Designing a minibinder against a Streptomyces discoidin domain-containing protein

The target is a discoidin domain-containing protein from an unclassified Streptomyces, possibly just one domain of it.

Target sequence: MAREQIKTVTASSNAAGFEPAKAFDEDITFGTGWSASSPAVPQTLTAELTAAHNLNGVRIHWGKDSSWYTFDLQTSTDGATWNTVFSGLTRAGQYTLPEVCTAKDVRQIRVVVTQVSGGGAQTIAGIAEVILYGTPA

Starting binder sequence: QLPRAIITDDKKIITIDGIKYFVDPEAIPIELDGDITVYLARDKKGNAFNIAVRKTKKPNVFDALDVKQVKLAN

A model of the two together, with the target as the first chain:
Amino acid sequence: MAREQIKTVTASSNAAGFEPAKAFDEDITFGTGWSASSPAVPQTLTAELTAAHNLNGVRIHWGKDSSWYTFDLQTSTDGATWNTVFSGLTRAGQYTLPEVCTAKDVRQIRVVVTQVSGGGAQTIAGIAEVILYGTPA
Amino acid sequence: QLPRAIITDDKKIITIDGIKYFVDPEAIPIELDGDITVYLARDKKGNAFNIAVRKTKKPNVFDALDVKQVKLAN
């Protein structure tokens, strides 16, 4: 587990009180974490690691249990060239199973939320917590 | 009712509804709560899937919780 290995977290936008770093603060509670500032898509959450890791998976705790999220997972070794690890995955907000993948020498990881839908008017990208699975490279 | 997954003793092949998925040997499965395991596997055409299973009382028989095609890019 590489949680202590998160150097910085940035996002395309955030609502007040829902700063990007809160998606890596070990609080998986619905309604916490990072939230975009508007329903516009795509919205991105980007984490930079303190050192390179070989990524083996990701587990996303979404912000709202009543929403559905469509996202890409992207990785980078250098912050400039991005590889798409998962493209166009759709998950219900209560879905918390990990997504197994492989990516070597990862220094940055990006979740790109491309669509939010679901019950009622819940259309804003939100992530309560991201858990990364991997080992130091 | 969940489909059944039959997994070989060596954990290299998962069969669900007659379809074989070949477990990626470089991807370490992720185990949750001692009873759920998530694999990265490929069908015979090379399409990649995340497959989540939950163990049953029978050692090679699992509940298939999710079979989701994923697009892996180089």
């Amino acid at each position: 587990m590489a949680r202590e290995q998160i150097k910085t977290v940035t996002a395309s936008s955030n609502a007040a009180g829902f700063e990007p770093a809160k998606a890596f603060d070990e609080d998986i509670t619905f309604g916490t974490g990072w939230s975009a500032s508007s329903p516009a898509v795509p919205q991105t959450l980007t984490a930079e690691l303190t050192a390179a890791h070989n990524l083996n998976g990701v587990r996303i705790h979404w912000g709202k249990d009543s929403s559905w999220y469509t996202f890409d997972l992207q990785t980078s070794t250098d912050g400039a060239t991005w590889n798409t690890v998962f493209s166009g995955l759709t998950r219900a907000g209560q879905y918390t199973l990990p997504e197994v993948c492989t990516a070597k020498d990862v220094r940055q990881i990006r979740v790109v939320v491309t669509q939010v839908s679901g019950g009622g008017a819940q259309t804003i990208a939100g992530i309560a917590e991201v858990i990364l699975y991997g080992t130091p490279a | 009712q969940l489909p059944r997954a039959i997994i070989t003793d060596d954990k290299k092949i998962i069969t669900i509804d007659g379809i074989k998925y070949f477990v990626d040997p470089e991807a370490i499965p992720i185990e949750l709560d001692g009873d759920i395991t998530v694999y990265l596997a490929r069908d015979k055409k090379g399409n990649a899937f995340n497959i989540a299973v939950r163990k049953t009382k029978k050692p090679n028989v699992f509940d298939a919780l999710d079979v989701k095609q994923v697009k892996l890019a180089n």

All structures and binding outcomes here are computed predictions, and none has been checked by experiment.

Binder I30, in a strand, rests against target P98, V100 and Y133. Does binding rise after I30M?

Prediction: No, it falls sharply. Methionine keeps those contacts and reaches target N56 and G57, while binder N50 loses touch with target E99. A compact, branched side chain may fit here better than a long, flexible one. The starting binder remains the working design.

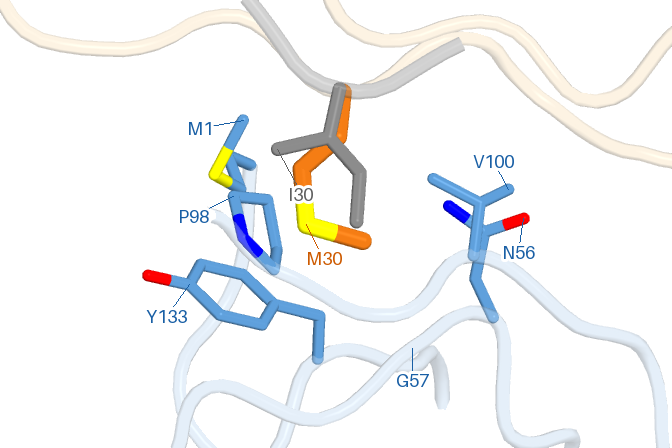
I30M beside target N56, G57, P98, V100 and Y133, with the old side chain gray, the new one orange and the target's residues blue. Here and below, any dashes link polar atoms that lie close in one sampled model; the description keeps to bonds found in a majority of the models.

Binder L32, in the same strand, lies against target R59 and P98. Can you tell whether L32K damages the interface?

Prediction: Yes, binding likely suffers badly, and the variant has no reliable placement on the target. Lysine probably brings an unwelcome positive charge close to target R59.

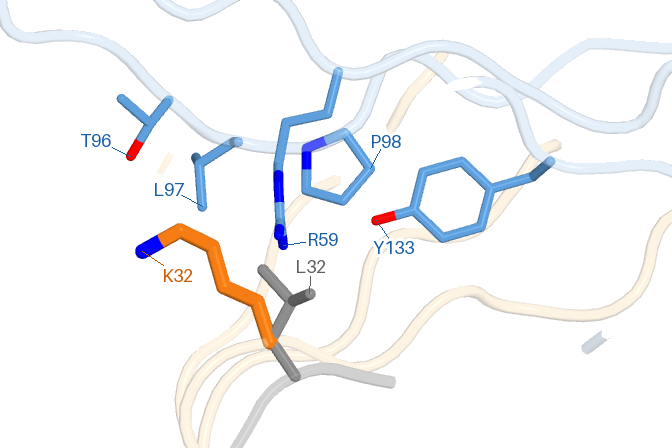
L32K with target R59, T96, L97, P98 and Y133.

Binder L40 touches target V100, binder K68 meets target L89 and R91, and binder L72 touches target F86. Does the L40W, K68L, L72F variant outperform the working design?

Prediction: No, it underperforms by a wide margin, with no dependable binding arrangement. The larger rings may crowd the interface, but the replacements cannot be judged separately.

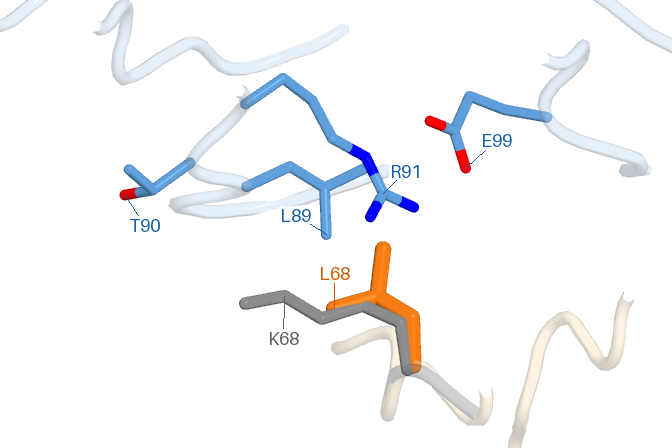
K68L, overlaid on the working design's pose, with target L89, T90, R91 and E99.

Binder E26, in a loop, grazes target T102, and binder L32 sits against target R59 and P98. Does binding rise after E26D and L32Y?

Prediction: Yes, it rises, and this variant becomes the working design. Binder D26 still only grazes the target. Binder Y32 keeps leucine's contacts, adds target L97 and hydrogen bonds to target T96. A broad ring with a polar tip plausibly suits this partly charged, partly nonpolar patch, though the tyrosine is not tested alone.

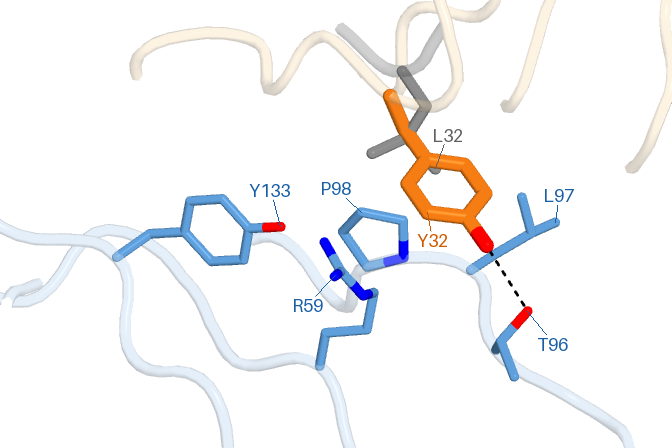
L32Y with target R59, T96, L97, P98 and Y133.

Binder K68, in a strand, now leans on target R91. Would you say K68Q damages the interface?

Prediction: No, binding likely holds. Glutamine leans on the same residue, suggesting that the positive charge matters little here. The working design keeps K68.

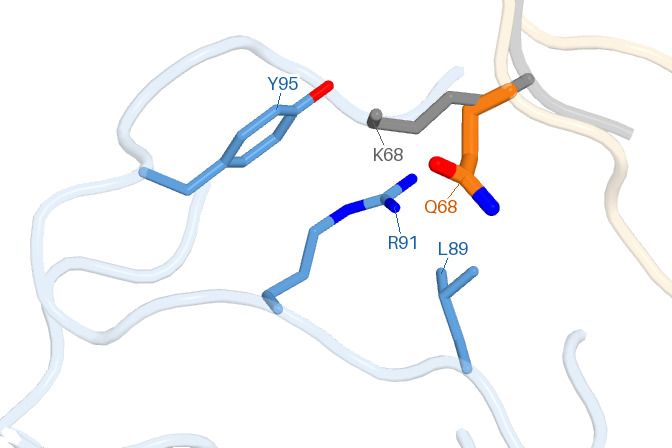
K68Q with target L89, R91 and Y95.

Binder D26 and A52 make glancing contact with target T102 and L97, respectively. Binder K71 rests on target S87, and their backbones hydrogen bond. Does the D26M, A52F, K71R variant outperform the working design?

Prediction: No, it does far worse. Binder M26 and R71 behave like their predecessors, and F52 presses on target L97. Binder N50 gains a hydrogen bond to target E99 but stops packing on target V100, while binder Y32 loses its bond to target T96 and binder V38 leaves target P98. The bulky phenylalanine may be displacing its neighbors.

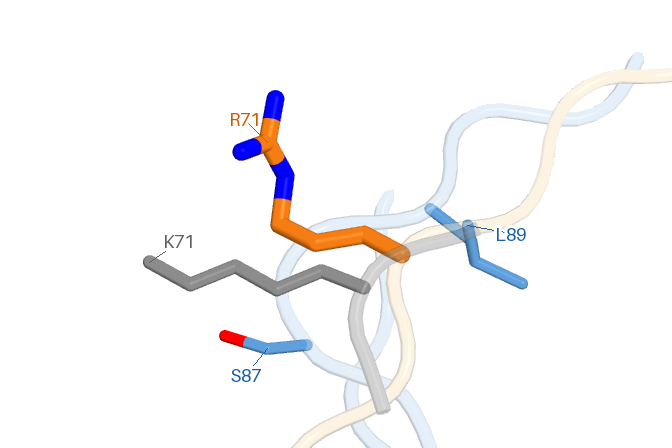
K71R with target S87 and L89.

Binder Y32 covers target R59, L97 and P98 and hydrogen bonds to target T96. Binder V38, in a strand, contacts target P98 and V100. Does binding rise after Y32F and V38L?

Prediction: No, it falls. Phenylalanine keeps the packing but lacks the hydroxyl for the hydrogen bond, and leucine no longer meets target V100. Either loss could be responsible.

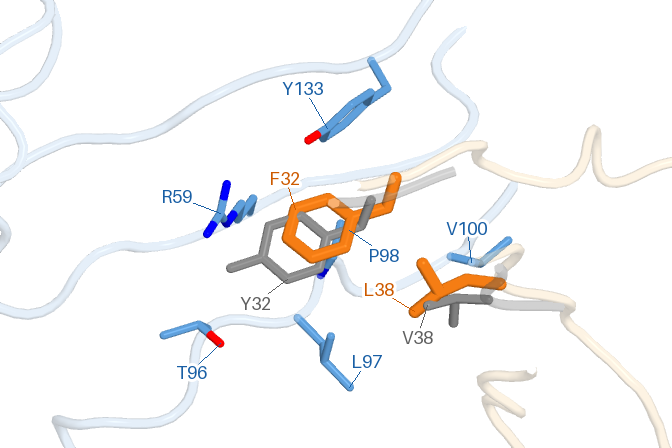
Y32F and V38L with target R59, T96, L97, P98, V100 and Y133.

Binder N50 touches target E99 and V100 and hydrogen bonds to the latter's backbone. Binder V70 and L72, in a loop, rest on target F86, with V70 also meeting target L89. Can you tell whether N50S, V70F and L72F damage the interface?

Prediction: Yes, binding likely suffers greatly, and no convincing complex emerges. Serine may be too short for the hydrogen bond, or the rings too large to share this surface.

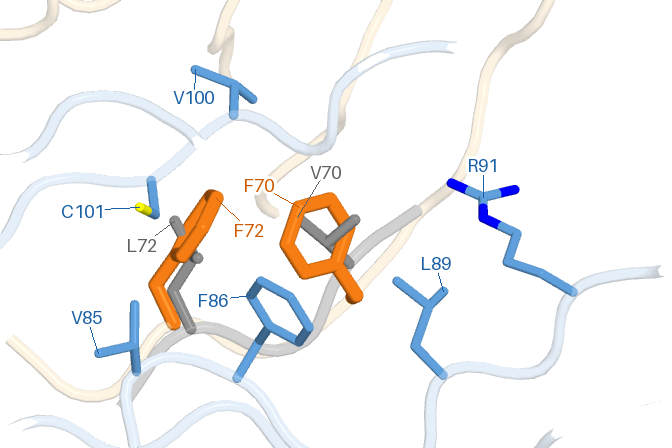
L72F and V70F with target V85, F86, L89, R91, V100 and C101.

Binder A73, in the loop that ends the chain, touches target T84. Does the A73G variant outperform the working design?

Prediction: Yes, it outperforms and becomes the working design. Glycine gives up that contact and forms a backbone-to-backbone hydrogen bond with target V85. Elsewhere, binder I30 gains target G57 and binder N50 stops packing on target V100. Glycine's flexibility probably helps the binder's tail settle along the target strand.

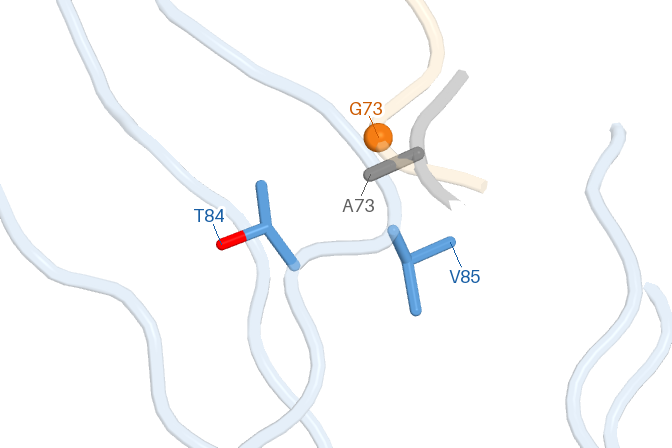
A73G with target T84 and V85.

Binder D66 hydrogen bonds to target Y95, while binder K71 and G73 pair through their backbones with target S87 and V85. Does binding rise after D66Y, K71W and G73T?

Prediction: No, it drops steeply. Binder Y66 keeps the hydrogen bond and packs on target Y95 and L97. Binder W71 keeps its backbone bond but shifts its packing from target S87 to L89, and binder T73 bonds to the backbone of target T84 instead of V85. Binder I30 and K68 lose target G57 and Y95, respectively. The added bulk may disturb the overall fit.

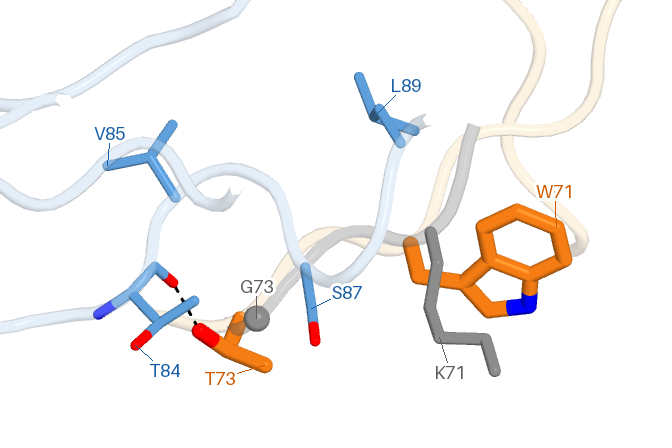
K71W and G73T with target T84, V85, S87 and L89.

Binder K45 sits in a loop with no lasting target contact. Would you expect K45N to damage the interface?

Prediction: No, binding likely holds. Asparagine also stays clear of the target, which probably explains the indifference. K45 is retained.

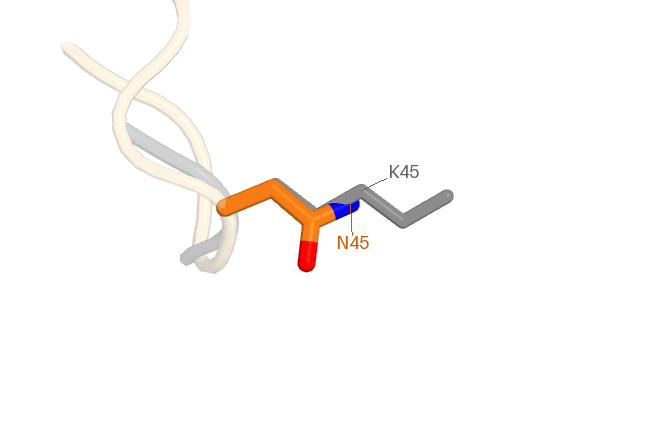
Close-up of K45N, with no target residue near enough to be drawn.

Binder N50 touches target E99 and hydrogen bonds to the backbone of target V100, and binder K71 lies on target S87 with their backbones paired. Does the N50F, K71M variant outperform the working design?

Prediction: No, it falls far short, and its position on the target is uncertain. Phenylalanine's side chain cannot make asparagine's hydrogen bond, making it the likelier culprit, although methionine may contribute.

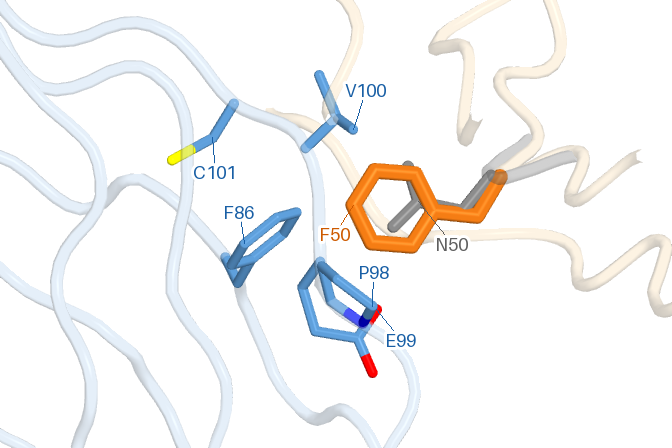
N50F, overlaid on the working design's pose, with target F86, P98, E99, V100 and C101.

Binder L40 contacts target V100, binder V70 contacts target F86 and L89, and binder G73 pairs with the backbone of target V85. Does binding rise after L40M, V70W and G73S?

Prediction: No, it declines. Methionine stays on target V100, tryptophan trades target L89 for E99 and V100, and serine bonds to the backbone of target T84 rather than V85. Other contacts come and go, including a new salt bridge from binder D66 to target R91. The large ring or the altered tail may be shifting the binder.

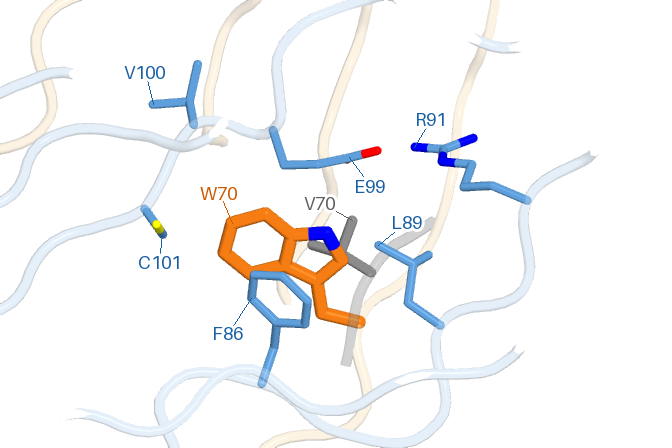
V70W with target F86, L89, R91, E99, V100 and C101.

Binder I7 and K11 have no steady contact with the target, and binder D66, in a strand, hydrogen bonds to target Y95. Can you tell whether I7V, K11G and D66A damage the interface?

Prediction: No, they likely benefit binding, and all are carried into the working design. Binder V7 and G11 remain uninvolved, while A66 packs against target Y95. A small nonpolar group may suit that ring better than a charged one, though the other replacements could act through the binder's fold.

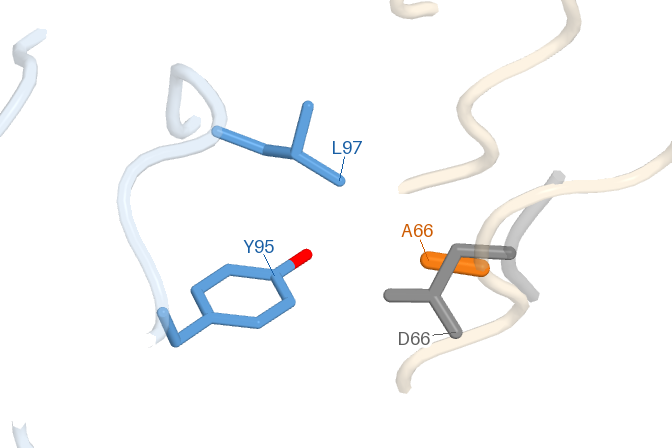
D66A with target Y95 and L97.

Binder V38 rests on target P98 and V100, binder N47 makes no steady contact, and binder G73 pairs with the backbone of target V85. Does the V38T, N47R, G73A variant outperform the working design?

Prediction: No, it underperforms severely. Threonine loses target P98, and binder I36 loses target L97. Binder R47 stays uninvolved, A73 touches target T84 while keeping the backbone bond, and binder D33 gains a salt bridge to target R59. A polar group at position 38 may sit poorly on this nonpolar patch, and alanine at 73 has already fared worse than glycine.

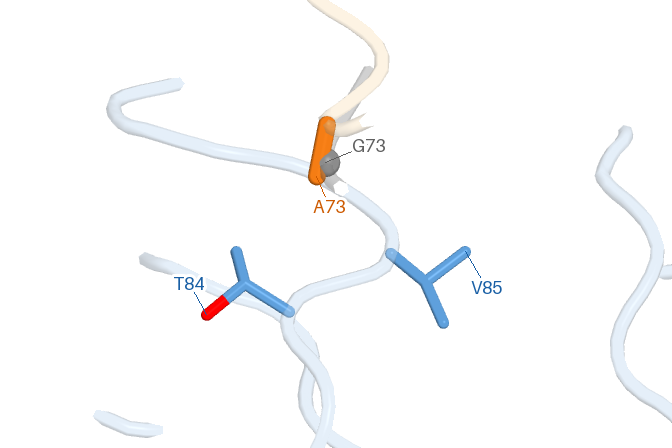
G73A with target T84 and V85.

Binder Y32 now lies on target R59, L97 and P98, binder A66 touches target Y95, and binder G73 bonds to target V85. Does binding rise after Y32F, A66D and G73A?

Prediction: No, it falls a long way. Phenylalanine keeps the packing, aspartate hydrogen bonds to target Y95, and alanine swaps the backbone bond for contact with target T84. Binder I28, I30 and I36 each lose some packing, and binder K68 approaches the like-charged target R91. Undoing earlier replacements at 66 and 73 probably contributes.

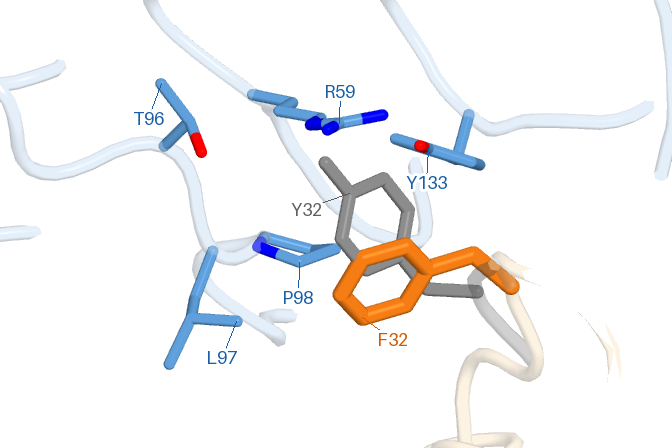
Y32F with target R59, T96, L97, P98 and Y133.

Binder K71 rests on target S87 and pairs with its backbone, while binder N74 only brushes target T84. Would you say K71R and N74K damage the interface?

Prediction: No, binding likely holds. The contacts are unchanged, presumably because arginine resembles lysine and position 74 is peripheral. Neither replacement is kept.

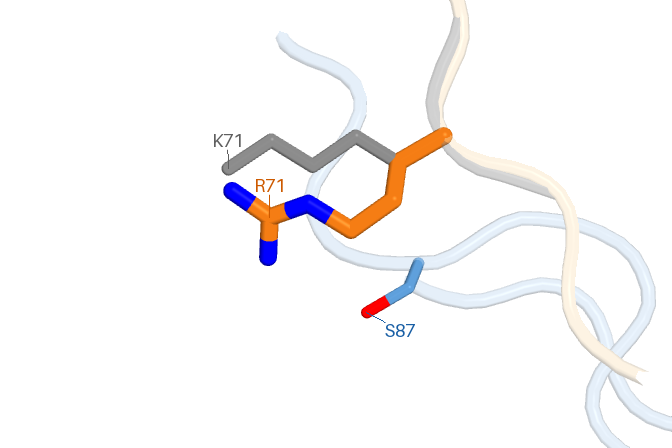
K71R with target S87.

Binder A27, in a loop, skims target V100 and T102. Does the A27T variant outperform the working design?

Prediction: No, they perform alike. Threonine sits more firmly against both residues, but this extra contact seems to add little. A27 stays.

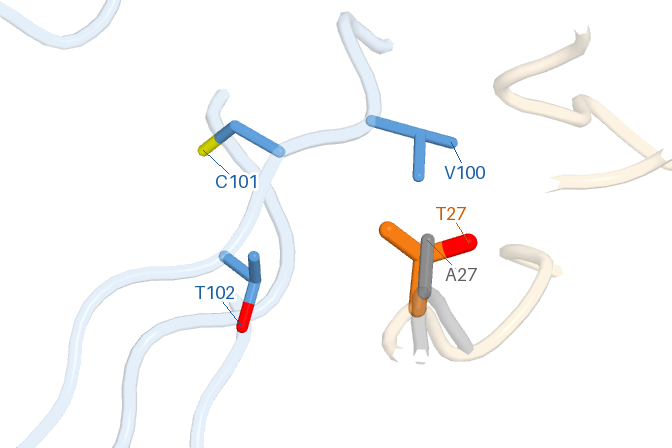
A27T with target V100, C101 and T102.

The best design overall carries I7V, K11G, E26D, L32Y, D66A and A73G. Its modelled interface is confident, and it is predicted to bind far better than the starting binder.

Final binder sequence: QLPRAIVTDDGKIITIDGIKYFVDPDAIPIEYDGDITVYLARDKKGNAFNIAVRKTKKPNVFDALAVKQVKLGN

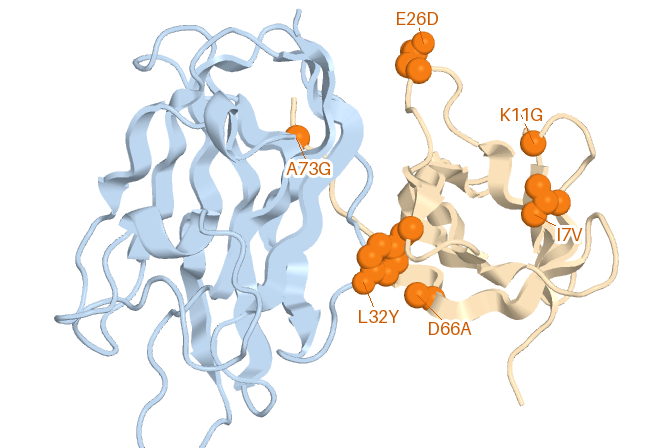
The whole final complex, with the target pale blue, the binder pale orange and the side chains that differ from the start as orange spheres.

The predictions favor compact nonpolar side chains around target P98 and V100, supplied by binder I30, V38 and L40, with binder I36 on target L97. They favor tyrosine at binder position 32, over target R59, L97 and P98, although its hydrogen bond to target T96 does not persist in the final model. Binder N50 offers a polar group to the backbone of target V100, and binder I28 bonds through its backbone to target N56. Beside target Y95, a small alanine at binder position 66 appears suitable, while position 68 accepts lysine or glutamine.

Along the binder's tail, the predictions favor modest nonpolar residues at 70 and 72 against target F86, lysine or arginine at 71 with its backbone paired to target S87, and glycine at 73 pairing with target V85. They argue against methionine at binder position 30, lysine at 32 and adding a side chain at 73. Less certainly, since these replacements come in groups, they also discourage replacing binder V38 or N50, or placing large rings at 40, 52, 66 or 70 to 72.